Student: The target, a DUF3203 domain-containing protein from an unclassified Pseudomonas, mixes exposed aromatic rings with charged side chains and loop backbone. How does a nanobody cover the greasy parts while satisfying the polar ones?

Target: MPARKQMSLKQMEIHAKALCFDWNEKYPEGTTVDYESTRGSGVTLRAETKGEAFVSSCEAVIFISGVSGYVSVEHCKAVESDAVVA

Starting nanobody: QVQLQESGGGLVQPGGSLRLSCAASGSISSINAFGWYRQAPGKQREPVAISFSSGSIYYAEPVKGRFTISRDNAQNKVYLQMNSLKPEDTAVYYCWLQGRRTLGESWGQGTQVTVSS

In silico complex, binder last:
């Protein structure tokens, strides 16, 4: 457990970077998402993304409309639509 | 590396105005987002106004309609015009920049804004 904590934080940063790269490659700014503030709650907010996803405090985060501050990318699901290719 | 330098903070009465400026220098290849965070005593640092390179803008809800962000891309500067200031706006304001592909953030040293009678 103790040694794994240090590796886990480093792994979290690597994971966050990978999430940001994957998100940004798939979804341009202005993508409509369903944001779930409490994951698994079933309560969602429909919003649009602002800017790219980025890493803050080892977490993949992004700004979305209608929410104060930025949110976790892992709490966002892009709304299925016809493929938007940039 | 990117260096950020803020100016324009100070003491102002409620209802007053201030204009913050921030200049970015150093190795700036491409900017995703440029703007301002703030941190009030005993609170976590929070985004206030962010200008995205796409033209989109984020404003924190408490500042909407009172604060206006603008940027000068030729000089790599960002400004925050703060109108109708309230005591709740008292904080250290930090310039913030996120470069594309770096995935990292750059921060200024902060400038104090105090709104008091």
């Amino acid at each position: 457990m103790p040694a794994r904590k240090q590796m886990s934080l480093k792994q979290m940063e690597i994971h966050a970077k990978a999430l940001c790269f994957d998100w940004n490659e798939k979804y341009p700014e202005g993508t409509t998402v369903d944001y779930e503030s409490t994951r698994g709650s079933g309560v969602t907010l429909r919003a649009e993304t602002k800017g790219e996803a980025f890493v803050s405090s080892c977490e993949a985060v992004i700004f979305i409309s209608g929410v104060s501050g930025y949110v976790s990318v892992e709490h966002c699901k892009a709304v299925e639509s016809d493929a938007v290719v940039a | 590396q990117v260096q950020l330098q803020e100016s324009g903070g100070g003491l102002v009465q409620p209802g007053g105005s201030l204009r913050l400026s921030c200049a970015a220098s150093g190795s700036i290849s491409s900017i995703n987002a440029f703007g301002w965070y703030r941190q009030a005593p005993g609170k976590q640092r929070e985004p206030v106004a962010i200008s995205f390179s796409s033209g989109s803008i984020y404003y924190a809800e408490p500042v909407k309609g009172r604060f206006t962000i603008s940027r000068d891309n030729a000089q790599n500067k960002v400004y925050l015009q703060m109108n109708s200031l309230k005591p709740e706006d008292t904080a250290v304001y930090y310039c913030w920049l996120q470069g594309r592909r770096t995935l990292g953030e750059s921060w200024g040293q902060g400038t104090q804004v105090t709104v008091s009678s």

Tutor: We can follow substitutions in the binder, numbering each chain sequentially and comparing each mutant with the baseline, the best design so far. Nothing here is measured; structures and binding effects are all computed.

Student: Is glutamine in place of Asn32, with asparagine in place of Thr102, an improvement?

Tutor: No, it's a predicted step backward. Asn32, in CDR1, rests against target Glu52, while Thr102, in CDR3, has no steady partner. The mutant has no reliable pose, so the cause is unclear.

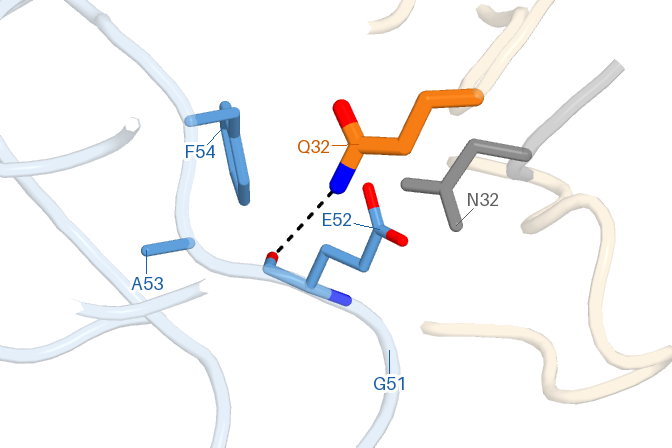
Glutamine in place of Asn32 near target Glu52 and Phe54, with the old side chain gray, the new orange and the target blue. In every panel, a dashed line is a polar contact in that particular model; a bond that most other predictions lack is treated as absent in the text.

Student: What is the impact of glutamine in place of Asn32 with lysine in place of Ser56?

Tutor: Predicted binding strength drops sharply. Ser56, in CDR2, hydrogen-bonds to target Glu29. Lysine could in principle pair with that acid, but no convincing complex emerges.

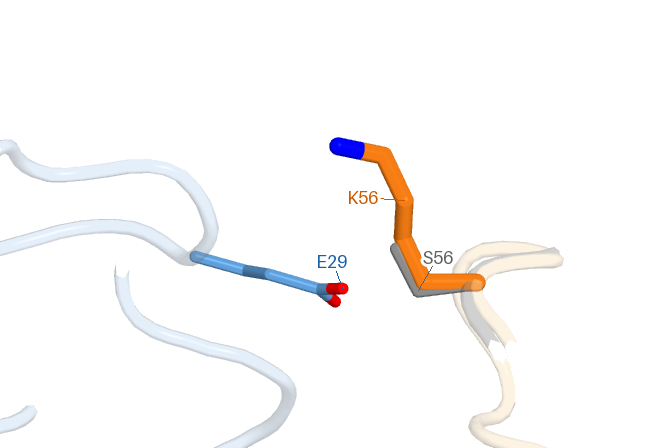
Lysine in place of Ser56, overlaid on the baseline pose near target Glu29.

Student: How does tyrosine in place of Phe52 fare, with valine in place of Ser56 and asparagine in place of Leu103?

Tutor: Much worse in the model, with no settled pose. Binder Phe52 lies against target Lys50, Gly51 and Phe63, and Leu103 against target Lys17 and Phe21. Both positions become more polar, while valine cannot hydrogen-bond to target Glu29. Any of these could matter.

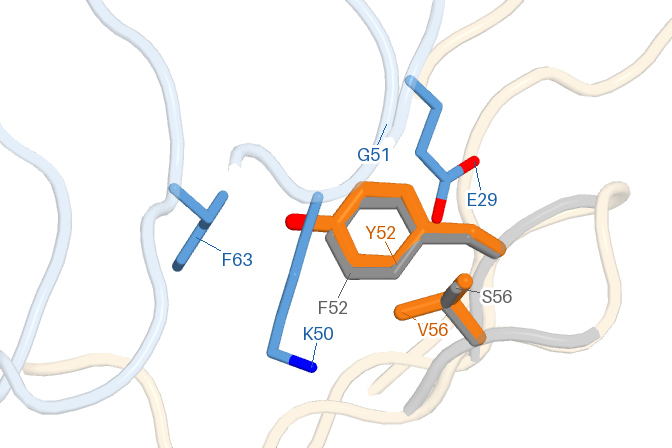
Tyrosine in place of Phe52 and valine in place of Ser56, overlaid near target Glu29, Lys50 and Phe63.

Student: Up, down or flat for valine in place of Ile50 with lysine in place of Ser56?

Tutor: Up, by prediction, making this the baseline. The smaller valine, in CDR2, only grazes target Phe63, and lysine trades the bond to target Glu29 for packing against target Lys50. These contacts don't readily explain the gain, but lysine is evidently acceptable here.

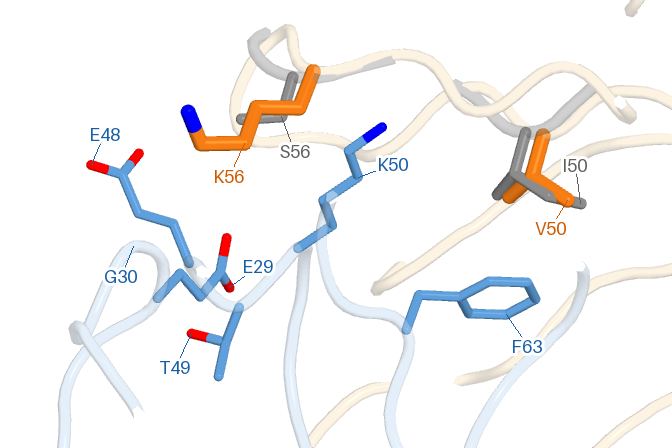
Valine in place of Ile50 and lysine in place of Ser56 near target Glu29, Lys50 and Phe63.

Student: Tyrosine in place of Asn32 and leucine in place of Tyr58: keep or toss?

Tutor: Toss; modelled binding worsens greatly, and the pose is uncertain. Asn32 now hydrogen-bonds to the backbone of target Glu52. Tyr58, in CDR2, covers target Phe63 and bonds to the backbone of target Gly69, which leucine's side chain cannot do.

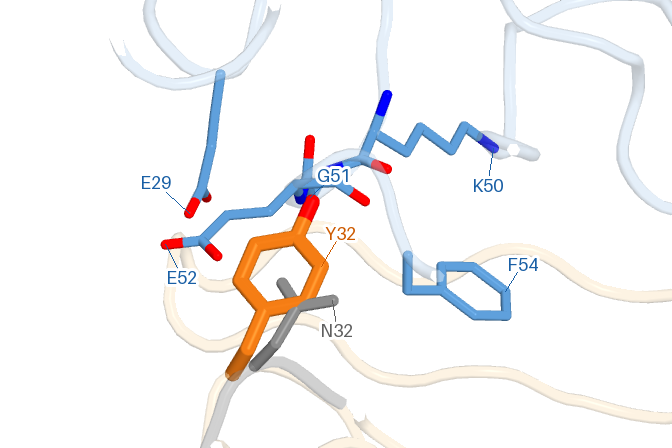
Tyrosine in place of Asn32, overlaid near target Gly51 and Glu52.

Student: Does binding improve with glutamate in place of Asn32 and serine in place of Lys56?

Tutor: No, predicted binding declines steeply, with no dependable pose. Serine gives up the packing on target Lys50, and glutamate puts a negative charge beside target Glu52, so repulsion may contribute.

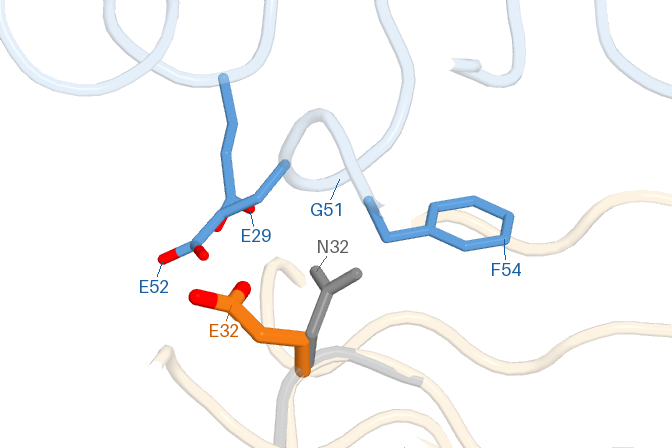
Glutamate in place of Asn32, overlaid near target Glu29 and Glu52.

Student: Is serine in place of Phe52 an improvement, alongside arginine in place of Ser54 and lysine in place of Arg100?

Tutor: No, it's a large predicted setback. Serine removes the ring lying on target Phe63. In the baseline, binder Ser54 hydrogen-bonds to target Glu29, and Arg100 forms salt bridges with target Glu29 and Glu52. Positive replacements sound suitable, yet the complex is unresolved.

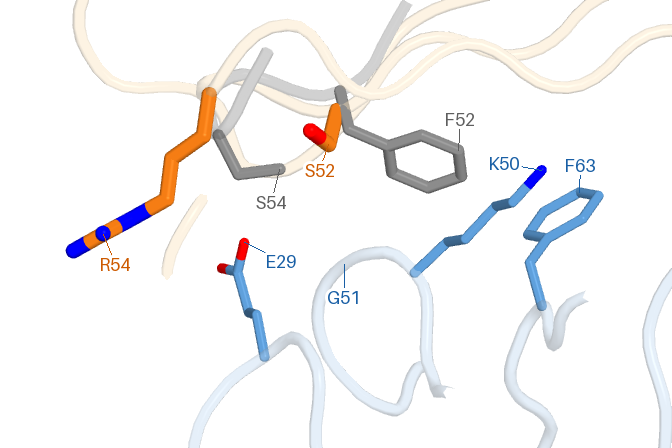
Serine in place of Phe52 and arginine in place of Ser54, overlaid near target Glu29 and Phe63.

Student: What about methionine in place of Phe52, glutamate in place of Lys56 and leucine in place of Ile57?

Tutor: Computed binding strength falls a long way, with no clear pose. Methionine lacks a flat face for target Phe63, and glutamate brings like charge toward target Glu29. Ile57 bonds to target Lys50 through its backbone, which leucine shares.

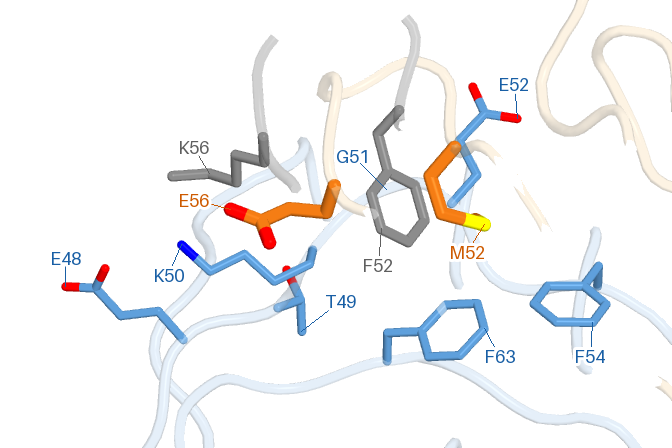
Methionine in place of Phe52 and glutamate in place of Lys56 near target Lys50 and Phe63.

Student: How do glycine in place of Ser30, glutamate in place of Ile57 and asparagine in place of Thr102 fare?

Tutor: Better in the model, and all three are carried forward. Binder position 30 has no steady contact either way. Glu57 keeps the backbone bond to target Lys50, and its charge may complement that lysine, though no salt bridge appears. Position 102 shifts from target Cys20 to Lys17. The credit can't be divided.

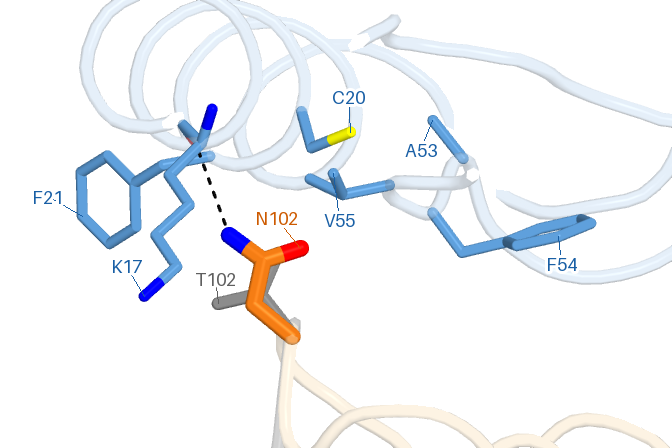
Asparagine in place of Thr102 near target Lys17 and Cys20.

Student: Up, down or flat for glutamine in place of Asn32 with tryptophan in place of Tyr58?

Tutor: Far down, by prediction. Gln32 keeps asparagine's contacts, and Trp58 still covers target Phe63, moving its hydrogen bond from the backbone of target Gly69 to that of Ile64. Despite gains elsewhere, including a salt bridge from Lys56 to target Glu48, Glu57 loses its bond to target Lys50 and Arg100 its packing on target Glu52. Those losses may outweigh the gains.

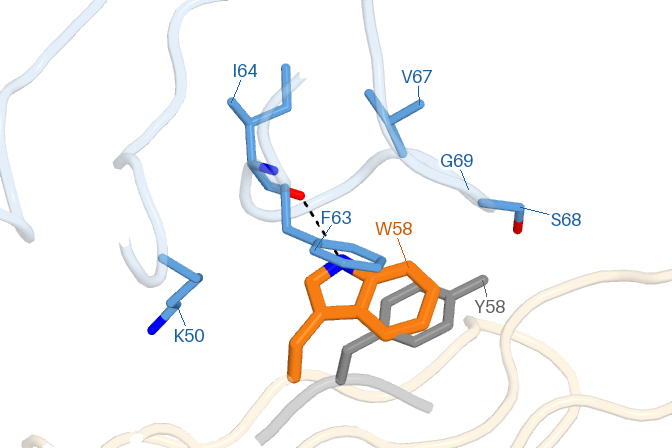
Tryptophan in place of Tyr58 near target Phe63, Ile64 and Gly69.

Student: Keep or toss aspartate in place of both Asn32 and Glu57, with valine in place of Tyr58?

Tutor: Toss; expected binding is much worse, with no trustworthy pose. Asp32 lacks the amide that can donate to the backbone of target Glu52, and valine loses both ring and hydroxyl. Asp57's effect is unclear.

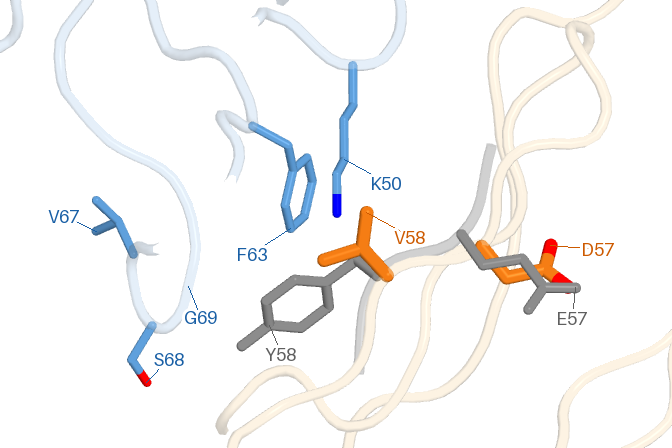
Valine in place of Tyr58 and aspartate in place of Glu57, overlaid near target Lys50 and Phe63.

Student: Does tyrosine in place of Val50, with valine in place of Tyr58, improve binding?

Tutor: No, modelled binding declines heavily, and the placement is uncertain. Both baseline residues touch target Phe63, but their shapes seem not to be interchangeable: tyrosine may crowd position 50 while valine underfills 58.

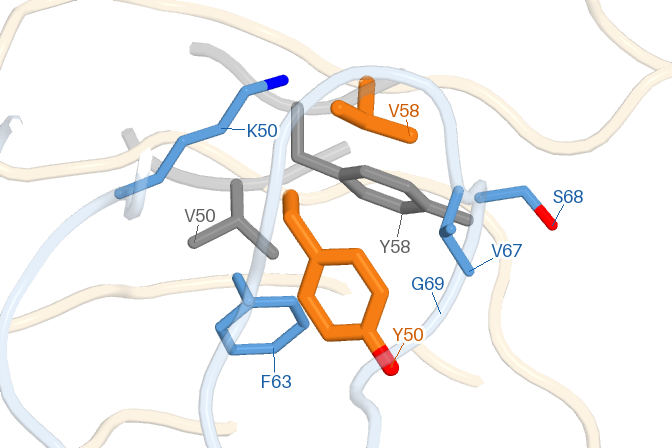
Tyrosine in place of Val50 and valine in place of Tyr58 near target Phe63 and Gly69.

Student: Is aspartate in place of Asn32, with asparagine in place of Tyr58, an improvement?

Tutor: No, it's predicted to be far worse, without a stable pose. An acid again faces target Glu52. Asn58 can donate hydrogen bonds, but probably cannot span target Phe63, Ser68 and Gly69 as a ring does.

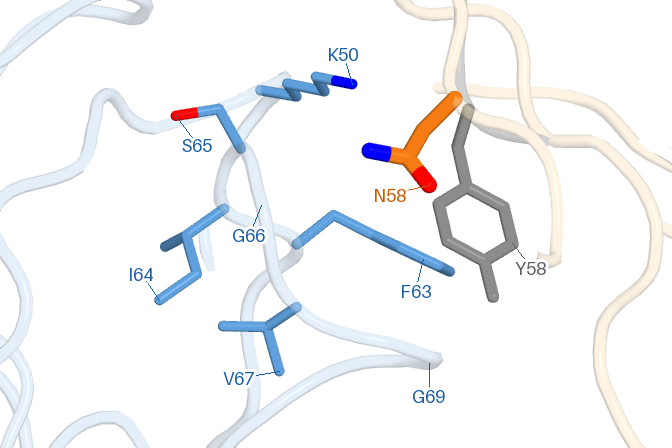
Asparagine in place of Tyr58, overlaid near target Phe63 and Gly69.

Student: What is the impact of arginine in place of Lys56, tryptophan in place of Tyr58 and leucine in place of Gly99?

Tutor: Predicted binding strength increases, giving a new baseline. Arg56 forms a salt bridge with target Glu29, where lysine only packed. Trp58 adds contact with target Lys50 and bonds to the backbone of target Ile64 and Val67. Leu99 has no steady partner, but nearby Trp96 reaches target Phe63 and Asn102 reaches target Phe54. Tryptophan's earlier poor showing may therefore reflect its companions, including Gln32.

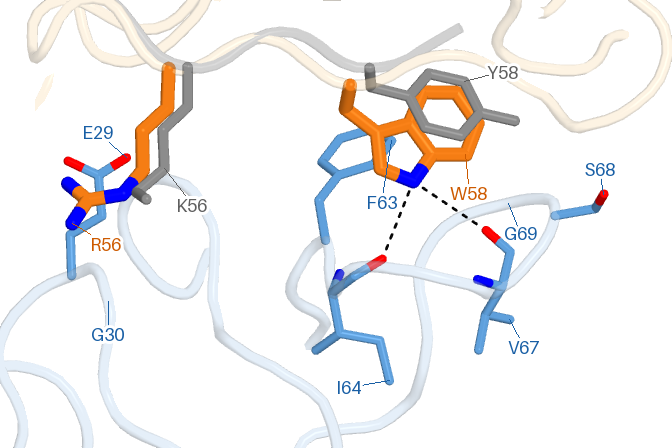
Tryptophan in place of Tyr58 and arginine in place of Lys56 near target Glu29, Ile64 and Val67.

Student: How do threonine in place of Ser54, glutamine in place of Arg56 and phenylalanine in place of Trp96 fare?

Tutor: Worse in the model. Thr54 touches target Glu29 without serine's hydrogen bond. Gln56 trades the salt bridge for bonds to the backbone of target Thr49 and Gly51, though Arg100 takes up pairing with Glu29. The smaller Phe96 loses steady contact with target Phe54 and Phe63, suggesting that tryptophan's reach matters.

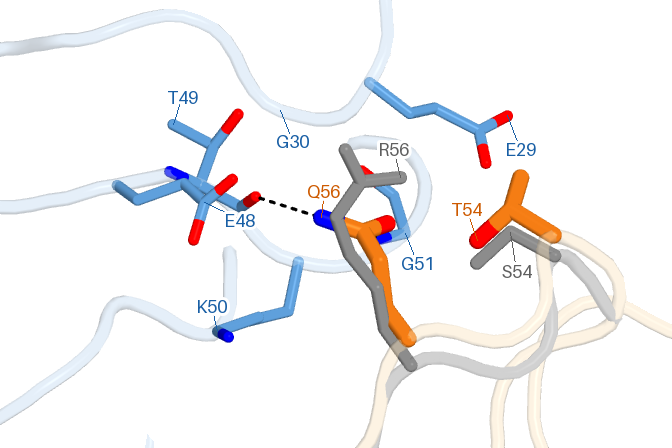
Glutamine in place of Arg56 and threonine in place of Ser54 near target Glu29, Thr49 and Gly51.

Student: Up, down or flat for lysine in place of both Arg56 and Asn102?

Tutor: Well down, by prediction. Lys56 touches target Glu29 without a salt bridge. Asn102 lies against target Phe54 and Val55 and bonds to the latter's backbone, whereas Lys102 finds no steady partner. Bonds from Trp58 to target Val67 and Arg101 to target Glu52 also vanish, and new ones elsewhere apparently don't compensate.

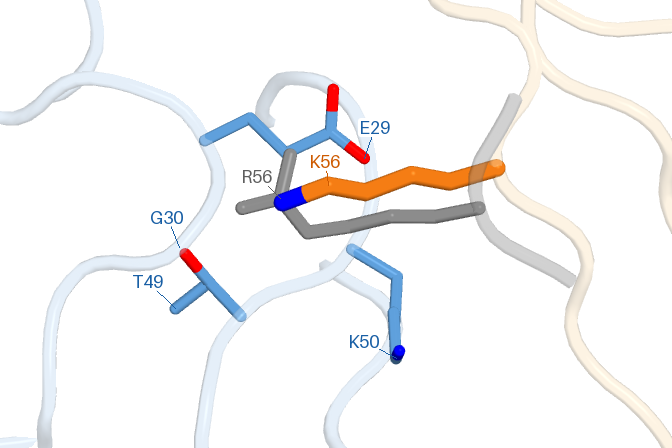
Lysine in place of Arg56 near target Glu29 and Lys50.

Student: Phenylalanine in place of Ser54, with isoleucine in place of both Arg100 and Arg101: keep or toss?

Tutor: Toss; computed binding worsens severely, leaving no credible pose. Ser54 bonds to target Glu29, while target Glu52 receives Arg100's salt bridge and Arg101's backbone bond. Hydrocarbon side chains probably leave these acids poorly satisfied.

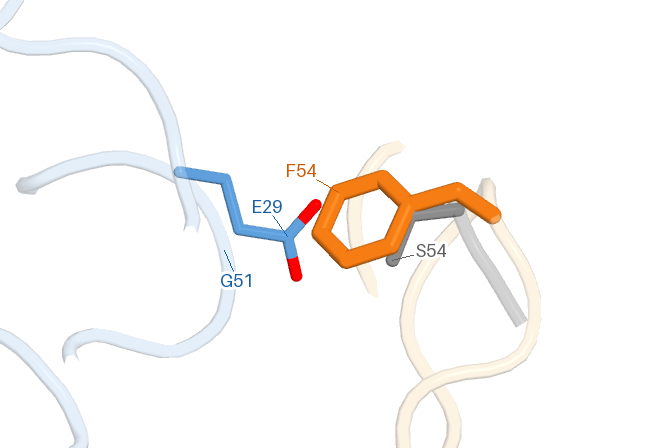
Phenylalanine in place of Ser54, overlaid near target Glu29 and Gly51.

Student: Does binding improve with tyrosine in place of Phe52 and lysine in place of Arg56?

Tutor: No, predicted binding declines greatly, and the pose is unresolved. The added hydroxyl may fit poorly against target Lys50, Gly51 and Phe63, and arginine's salt bridge to target Glu29 is at risk.

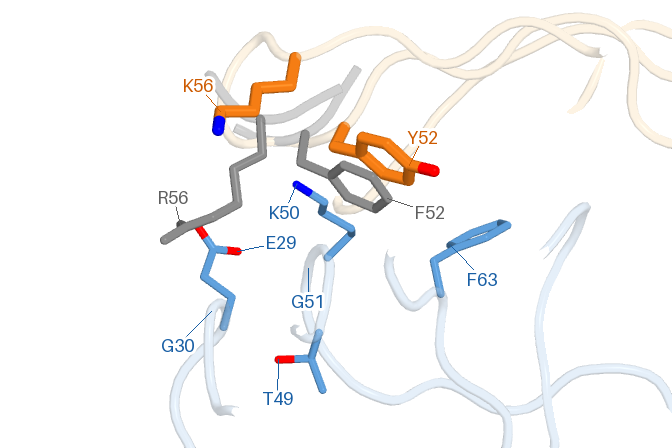
Tyrosine in place of Phe52 and lysine in place of Arg56, overlaid near target Glu29 and Phe63.

Student: Which design comes out best?

Tutor: The one carrying Gly30, Val50, Arg56, Glu57, Trp58, Leu99 and Asn102. It is predicted to bind far better than the start, with moderate confidence in its interface.

Final nanobody: QVQLQESGGGLVQPGGSLRLSCAASGSISGINAFGWYRQAPGKQREPVAVSFSSGREWYAEPVKGRFTISRDNAQNKVYLQMNSLKPEDTAVYYCWLQLRRNLGESWGQGTQVTVSS

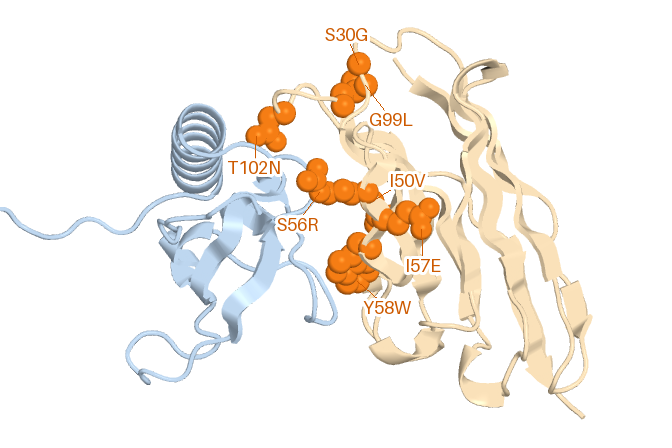
The final complex, with the target pale blue, the binder pale orange and side chains differing from the start as orange spheres.

Student: So what does this target want?

Tutor: The predictions favor a hydrophobic cover over target Phe63, made from binder Pro47, Val50, Phe52, Trp58 and Trp96, with the last also reaching target Phe54. Position 58 suits a large ring that can donate a hydrogen bond to the loop backbone.

Around that cover, they favor polar partners: binder Ser54 and Arg56 for target Glu29, Asn32 and Arg100 for target Glu52, and Asn102 for the backbone of target Val55. Position 57 bonds to target Lys50 through its backbone and accepts glutamate.

They disfavor replacing binder Asn32 or Phe52, shrinking the rings at 58 or 96, and facing the target's glutamates with acidic or greasy side chains. Every mutant combines substitutions, so each of these preferences remains an inference.